A nanobody against a helix-turn-helix regulator from Roseibium

The target, a helix-turn-helix transcriptional regulator from Roseibium, or possibly one domain of it: MNATAEMLTSREQEAFASDTAIMTIDEVLADTKLGKTTVYELMATGTFPKSFKLVGKKMVWLRSEIEHWKRWRIEVSKGDERWHPPAE

The starting nanobody: QVQLQESGGGLVQAGDSLRLSCTTSGSILDFPTMGWFRQAPGEEREFGASIRGVDITNYADSVKGRFTISRDNAKNTVYLQMNSLKAEDTAVYYCAASSRWYAYSESDYAYWGQGTQVTVSS

Co-folded model of the target and the binder:
Amino acid sequence: MNATAEMLTSREQEAFASDTAIMTIDEVLADTKLGKTTVYELMATGTFPKSFKLVGKKMVWLRSEIEHWKRWRIEVSKGDERWHPPAE
Amino acid sequence: QVQLQESGGGLVQAGDSLRLSCTTSGSILDFPTMGWFRQAPGEEREFGASIRGVDITNYADSVKGRFTISRDNAKNTVYLQMNSLKAEDTAVYYCAASSRWYAYSESDYAYWGQGTQVTVSS
């Protein structure tokens, strides 16, 4: 099997379903509210979306991949029996 | 410490459907990636299907369109719905789990069930 080809096909489908947004590290940090060290530690343990080279050495993420990872983290948080939605 | 237990295998005729279940002994939420692999007699074990996160799924070409992987996190269970079964689907089916966000090969799955036999007669 070719996981890289399957992953690119999934990314292509999501890009056509939404805008083709890509995110820099600064945008990822702002969006996730995580620290830079935390993001790189999660990447090193294989528990965060992978970045890719856009042009030259510029490393970016697909917004759709960051959004899907956040949806999963929310599911994990809902499994904590102490979790409550924020009050309005 | 975490154990995976498959169920739902059996003997069926070509064209039939079967649903396999895989239950984790702990929280399935520890495993963003779950997969099904299969091994026919005399063959190497091969990838069948995987689910990552909430709903990103991948399938081997040989089962695409016929098999559907899904998860029910409240029941600590992942399913493999197998439709339009063929004789070549005869194999031992293994459930596997990974704590990684991406799992590209068997070595990325740290936890494995003991397997359930699926036999499809023509």

Residues are numbered sequentially along each chain, not by an antibody scheme. The site joins a helical face of the target, bearing Glu65, His68, Trp69, Arg71, Trp72, Glu75 and Val76, to a stretch from Thr45 to Lys50 that is mostly loop. The binder's CDR1 rests Leu29 and Pro32 on target Trp72, CDR2 lies around target His68, and Trp101 of CDR3 spans helix and loop. All structures and outcomes here are computed, with each verdict coming from a predicted interface rather than an experiment. Each trial alters the best design so far, called the parent sequence.

1. With V54L and D55Y in CDR2, the modelled interface improves, and both swaps enter the parent sequence. In a shifted pose, binder Leu54 keeps valine's backbone hydrogen bond to target His68 and extends its packing from target Arg71 to His68, Trp72 and Glu75. Binder Tyr55 leans on His68, giving up aspartate's salt bridge to target Arg71. Broader packing may outweigh that loss, though neither swap is isolated.

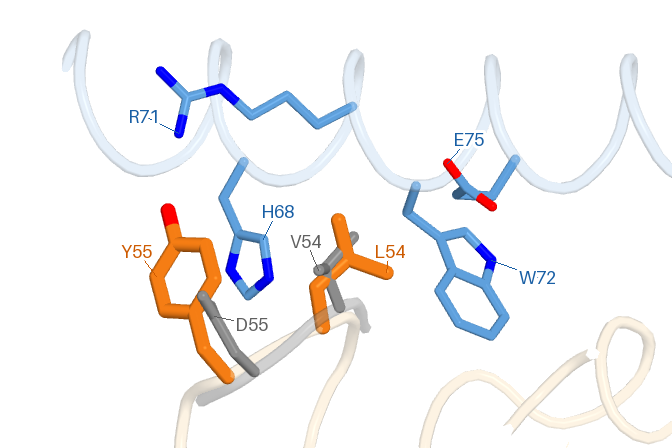
V54L and D55Y, with old side chains gray, new ones orange, and target His68, Arg71, Trp72 and Glu75 blue. In every panel, a dashed line is a polar contact in that particular model; the description keeps to bonds found in a majority of the models.

2. Together, F31V in CDR1 and S99M in CDR3 are predicted to impair binding severely. Before and after, these positions only graze target Trp72 and Thr47, respectively. The pose shifts, but the contacts do not explain the loss.

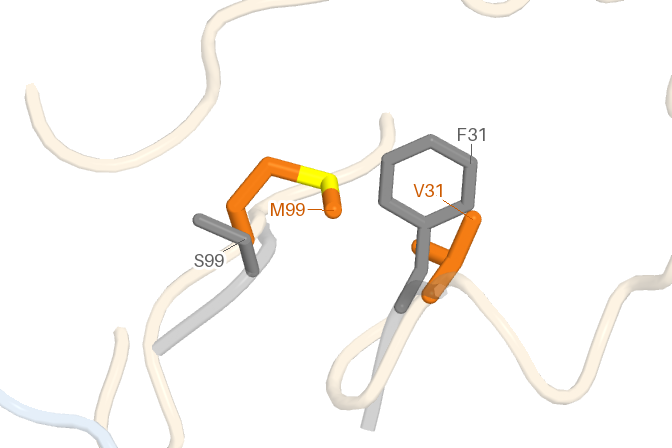
F31V and S99M, with no target residue near enough to draw.

3. G53Q in CDR2 makes the design far less likely to bind, by the model. Glycine only brushes target His68 and Trp72, whereas glutamine packs against His68 and hydrogen-bonds to it. The binder moves, however, and its Arg52 loses a salt bridge to target Glu65, its Leu54 leaves target Glu75, and its Tyr102 loses a hydrogen bond to the target's Lys50 backbone. The original pose probably lacks room for this side chain.

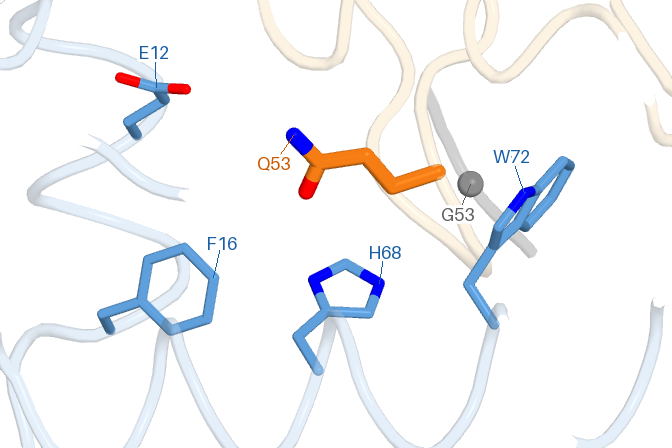
G53Q near target His68 and Trp72, with the old binder laid onto the new pose.

4. The modelled interface deteriorates sharply with R100Q and W101A in CDR3. Binder Arg100 hardly meets the target, but Trp101 makes a backbone-to-backbone hydrogen bond with target Gly46 and nestles among Thr47, Phe48, Pro49, His68, Trp69 and Trp72. The variant cannot be placed reliably. Removing the large ring is the likelier cause, although the swaps come together.

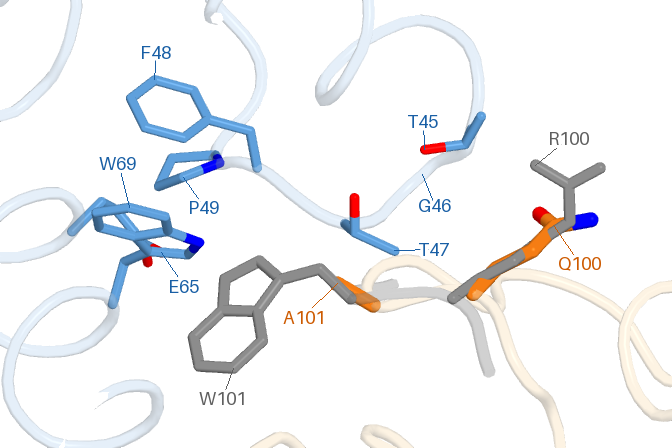
R100Q and W101A beside target Thr45 to Pro49, Glu65 and Trp69.

5. Y104P in CDR3 leaves predicted binding about the same and is not kept. Tyrosine only skims target Lys50 and proline finds no lasting contact, so there seems little to lose.

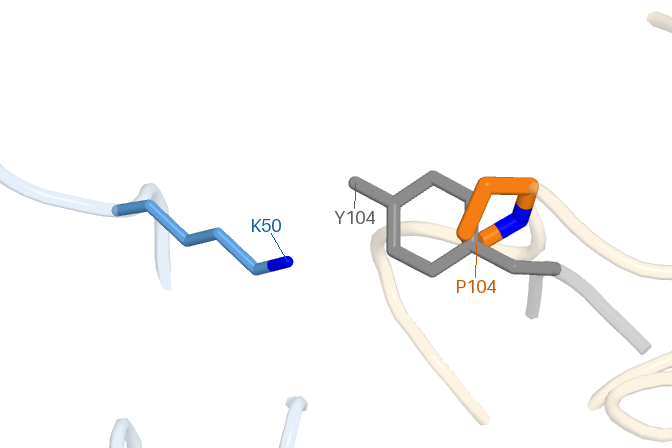
Y104P beside target Lys50.

6. L54E in CDR2 is predicted to impair binding. Glutamate retains the backbone bond to target His68 and adds a salt bridge to target Arg71, but lacks leucine's packing on Trp72 and Glu75. Binder Arg52 also loses its bridge to target Glu65. The new charge pair apparently cannot repay these losses.

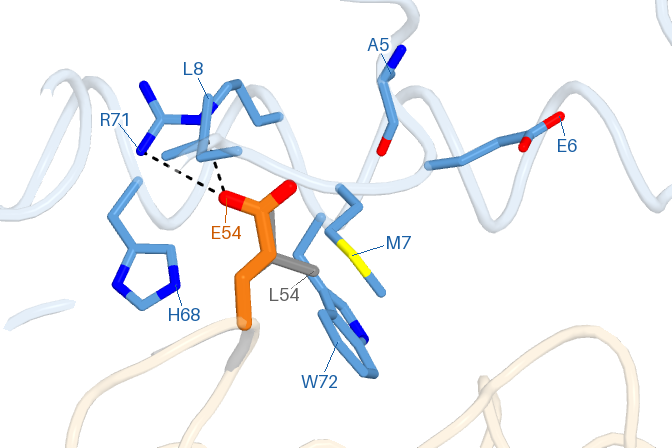
L54E near target His68, Arg71 and Trp72, with the old binder laid onto the new pose.

7. With L29F in CDR1 and W101H in CDR3, the model finds binding far less likely. In the parent sequence, Leu29 covers target Trp72, Glu75 and Val76, while Trp101 fills the space between helix and loop. No dependable pose remains after the swaps. Histidine may be too small and polar for that space, but the phenylalanine could also contribute.

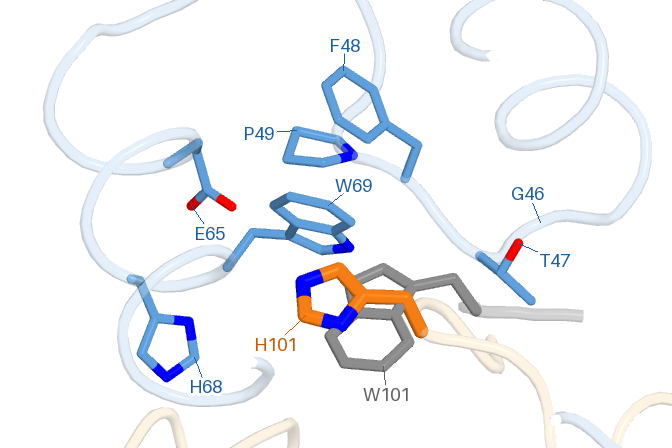
W101H among target Gly46 to Pro49, Glu65, His68 and Trp69.

8. P32Y in CDR1 and Y55R in CDR2 make the modelled interface deteriorate greatly. The original proline lies against target Trp72 and the original tyrosine against target His68, but the variant's placement is uncertain. Either added bulk or added charge could be responsible.

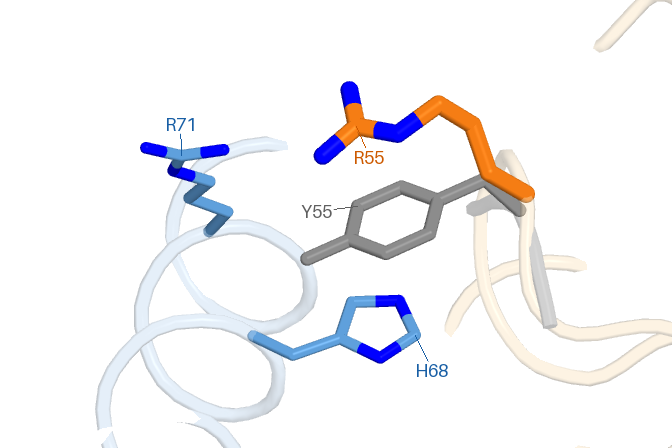
Y55R near target His68 and Arg71, with the variant laid onto the earlier pose.

9. The CDR2 swap G53H is predicted to impair binding heavily. Unlike glycine, histidine packs against target His68 and Trp72 and hydrogen-bonds to Glu75. Yet the pose shifts, and binder Leu54 loses its backbone bond and its packing on target His68 and Arg71. As with glutamine, a side chain here seems to gain contacts at its neighbours' expense.

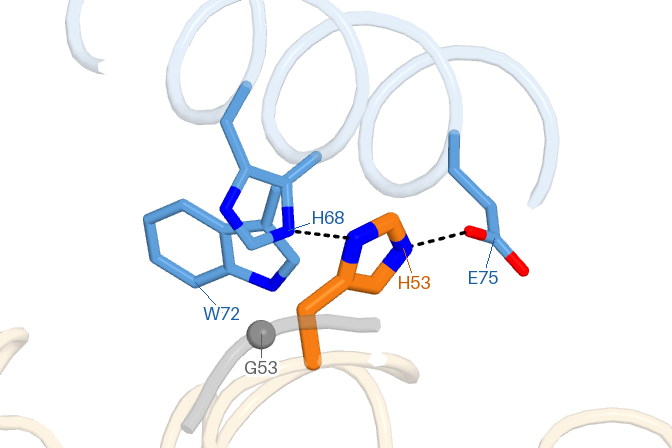
G53H near target His68, Trp72 and Glu75, with the old binder laid onto the new pose.

10. A design carrying L54Y and Y55D in CDR2 is much less likely to bind, by the model. Binder Tyr54 packs on target Arg71 and Glu75 and hydrogen-bonds to the latter, but lacks leucine's hold on His68 and Trp72. Binder Asp55 leaves His68 without recovering its original salt bridge. Releasing target His68 at both positions may explain the decline.

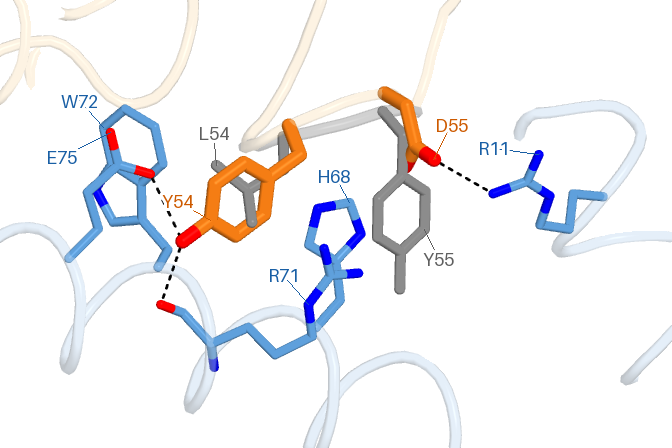
L54Y and Y55D near target His68, Arg71, Trp72 and Glu75, with the old binder laid onto the new pose.

11. S99P and Y102N in CDR3 are predicted to improve binding, and both join the parent sequence. Binder Tyr102 packs on target Pro49 and Lys50 and hydrogen-bonds to Glu65 and the Lys50 backbone. Asparagine stays against Lys50 but bonds to the target backbone at Phe48 and, through its own backbone, at Gly46. Binder Pro99, like serine, scarcely reaches target Thr47. Closer backbone pairing, a stiffer CDR3 or both could account for the gain.

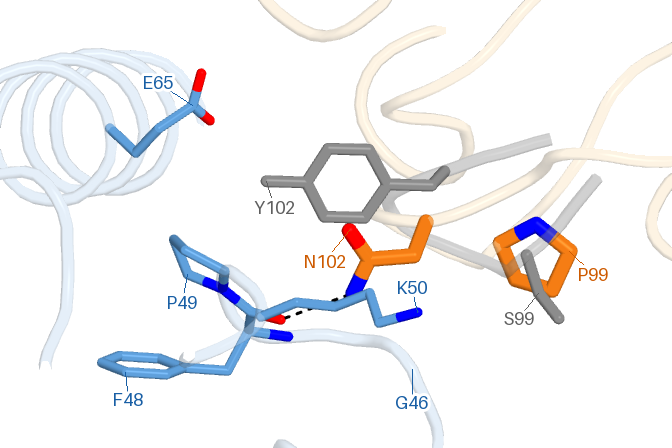
S99P and Y102N with target Gly46, Phe48, Pro49, Lys50 and Glu65.

12. On introducing R52P in CDR2 and R100Y in CDR3, the modelled interface deteriorates. Proline forfeits the salt bridge to target Glu65. Tyrosine still meets target Gly46 but drops arginine's hydrogen bond to the Thr45 backbone, and binder Asn102 loses its bond to Gly46. Any of these polar losses could matter.

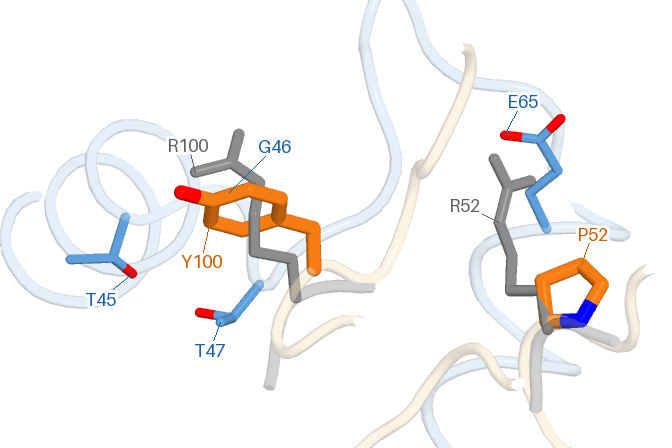
R52P and R100Y with target Thr45, Gly46, Thr47 and Glu65.

13. By the model, D30F in CDR1 and G53D in CDR2 make binding far less likely. Binder Phe30 reaches target Trp83 and His84, where aspartate had no stable partner, while Asp53 touches the target as lightly as glycine. The pose shifts and binder Leu54 again parts from target His68 and Arg71. This echoes G53H and casts suspicion on the glycine swap.

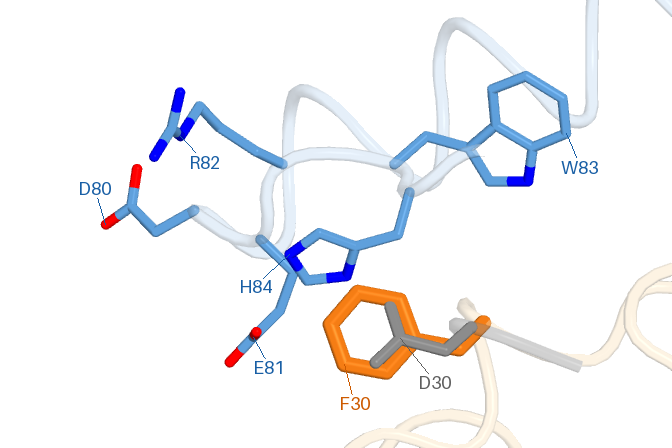
D30F beside target Asp80 to His84.

14. L54R in CDR2 and N102Y in CDR3 are predicted to impair binding greatly. Binder Arg54 stays on target Trp72 and forms a salt bridge with Glu75, but abandons target His68 and Arg71. Binder Tyr102 regains target Pro49 and Glu65 at the cost of the bonds to Gly46 and Phe48. Both swaps remove hydrogen bonds involving backbone, a plausible reason for the loss.

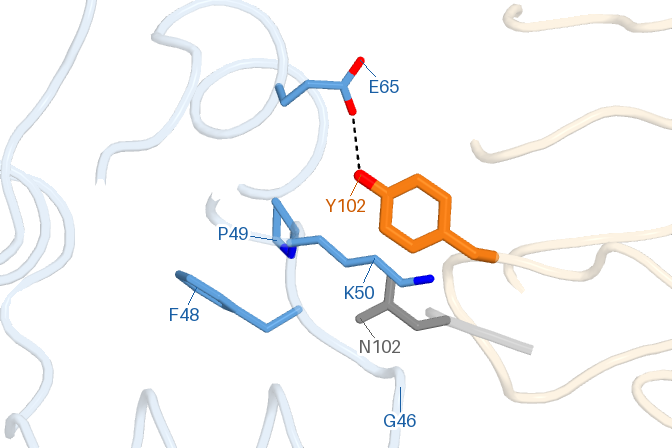
N102Y with target Gly46, Phe48, Pro49, Lys50 and Glu65.

15. With Y55R in CDR2 and P99L in CDR3, predicted binding is essentially unchanged, and the parent sequence stands. Arginine trades tyrosine's packing on target Phe16 and His68 for a place near the like-charged target Arg71, and binder Leu54 lets go of His68. Binder position 99 remains peripheral. The contacts do not explain this tolerance, which hints that P32Y is the more damaging swap in trial 8.

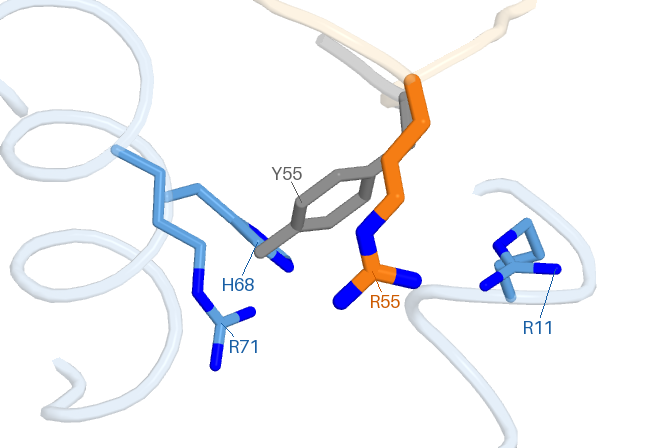
Y55R near target Arg11, His68 and Arg71, with the old binder laid onto the new pose.

16. I56R in CDR2 improves the modelled interface and is kept. Isoleucine's packing on target His68 gives way to a salt bridge with target Glu65, which also pairs with binder Arg52. A second positive partner appears to suit this carboxylate.

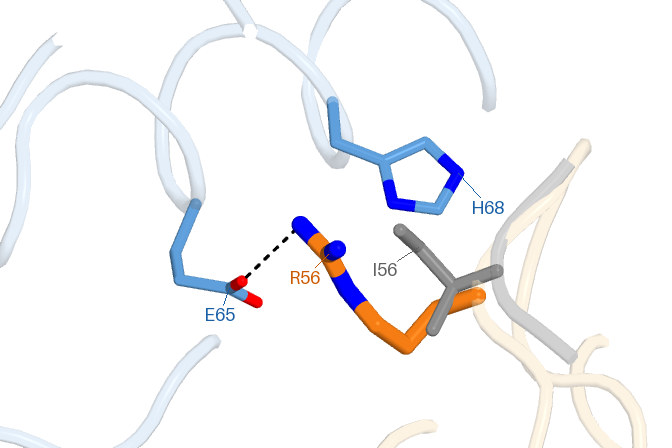
I56R beside target Glu65 and His68.

The best design carries V54L, D55Y, I56R, S99P and Y102N. Its interface is confidently predicted, and by the model it is far more likely to bind than the starting nanobody.

Final sequence: QVQLQESGGGLVQAGDSLRLSCTTSGSILDFPTMGWFRQAPGEEREFGASIRGLYRTNYADSVKGRFTISRDNAKNTVYLQMNSLKAEDTAVYYCAASPRWNAYSESDYAYWGQGTQVTVSS

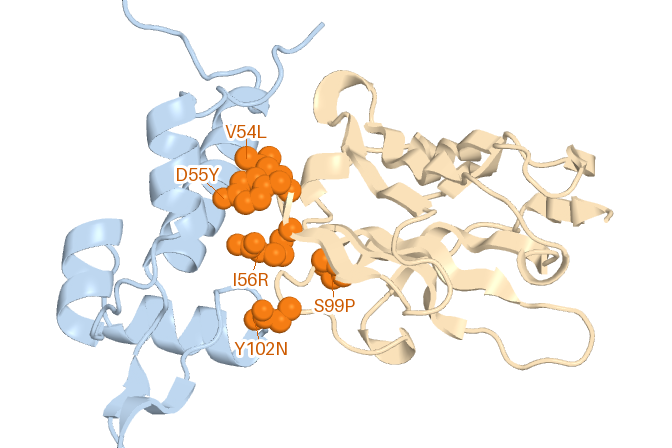
The final complex, with the target pale blue, the binder pale orange and the side chains that differ from the start as orange spheres.

The predictions favor a binder that sets a large aromatic ring, Trp101, between the target's helix and loop, although its replacements are tested only alongside other swaps. Around it, they favor hydrogen bonds to the target's backbone from binder Arg100 and Asn102, the latter introduced together with Pro99. On the helix, they favor nonpolar cover for target Trp72 from binder Leu29, Pro32 and Leu54, and positive charge for target Glu65 from binder Arg52 and Arg56. Binder positions 55 and 104 look more forgiving.

The predictions argue against replacing binder Gly53, shrinking Trp101, or putting a charged or aromatic residue in place of Leu54. A new hydrogen bond or salt bridge is not expected to help if it pulls CDR2 from its seat on the target helix.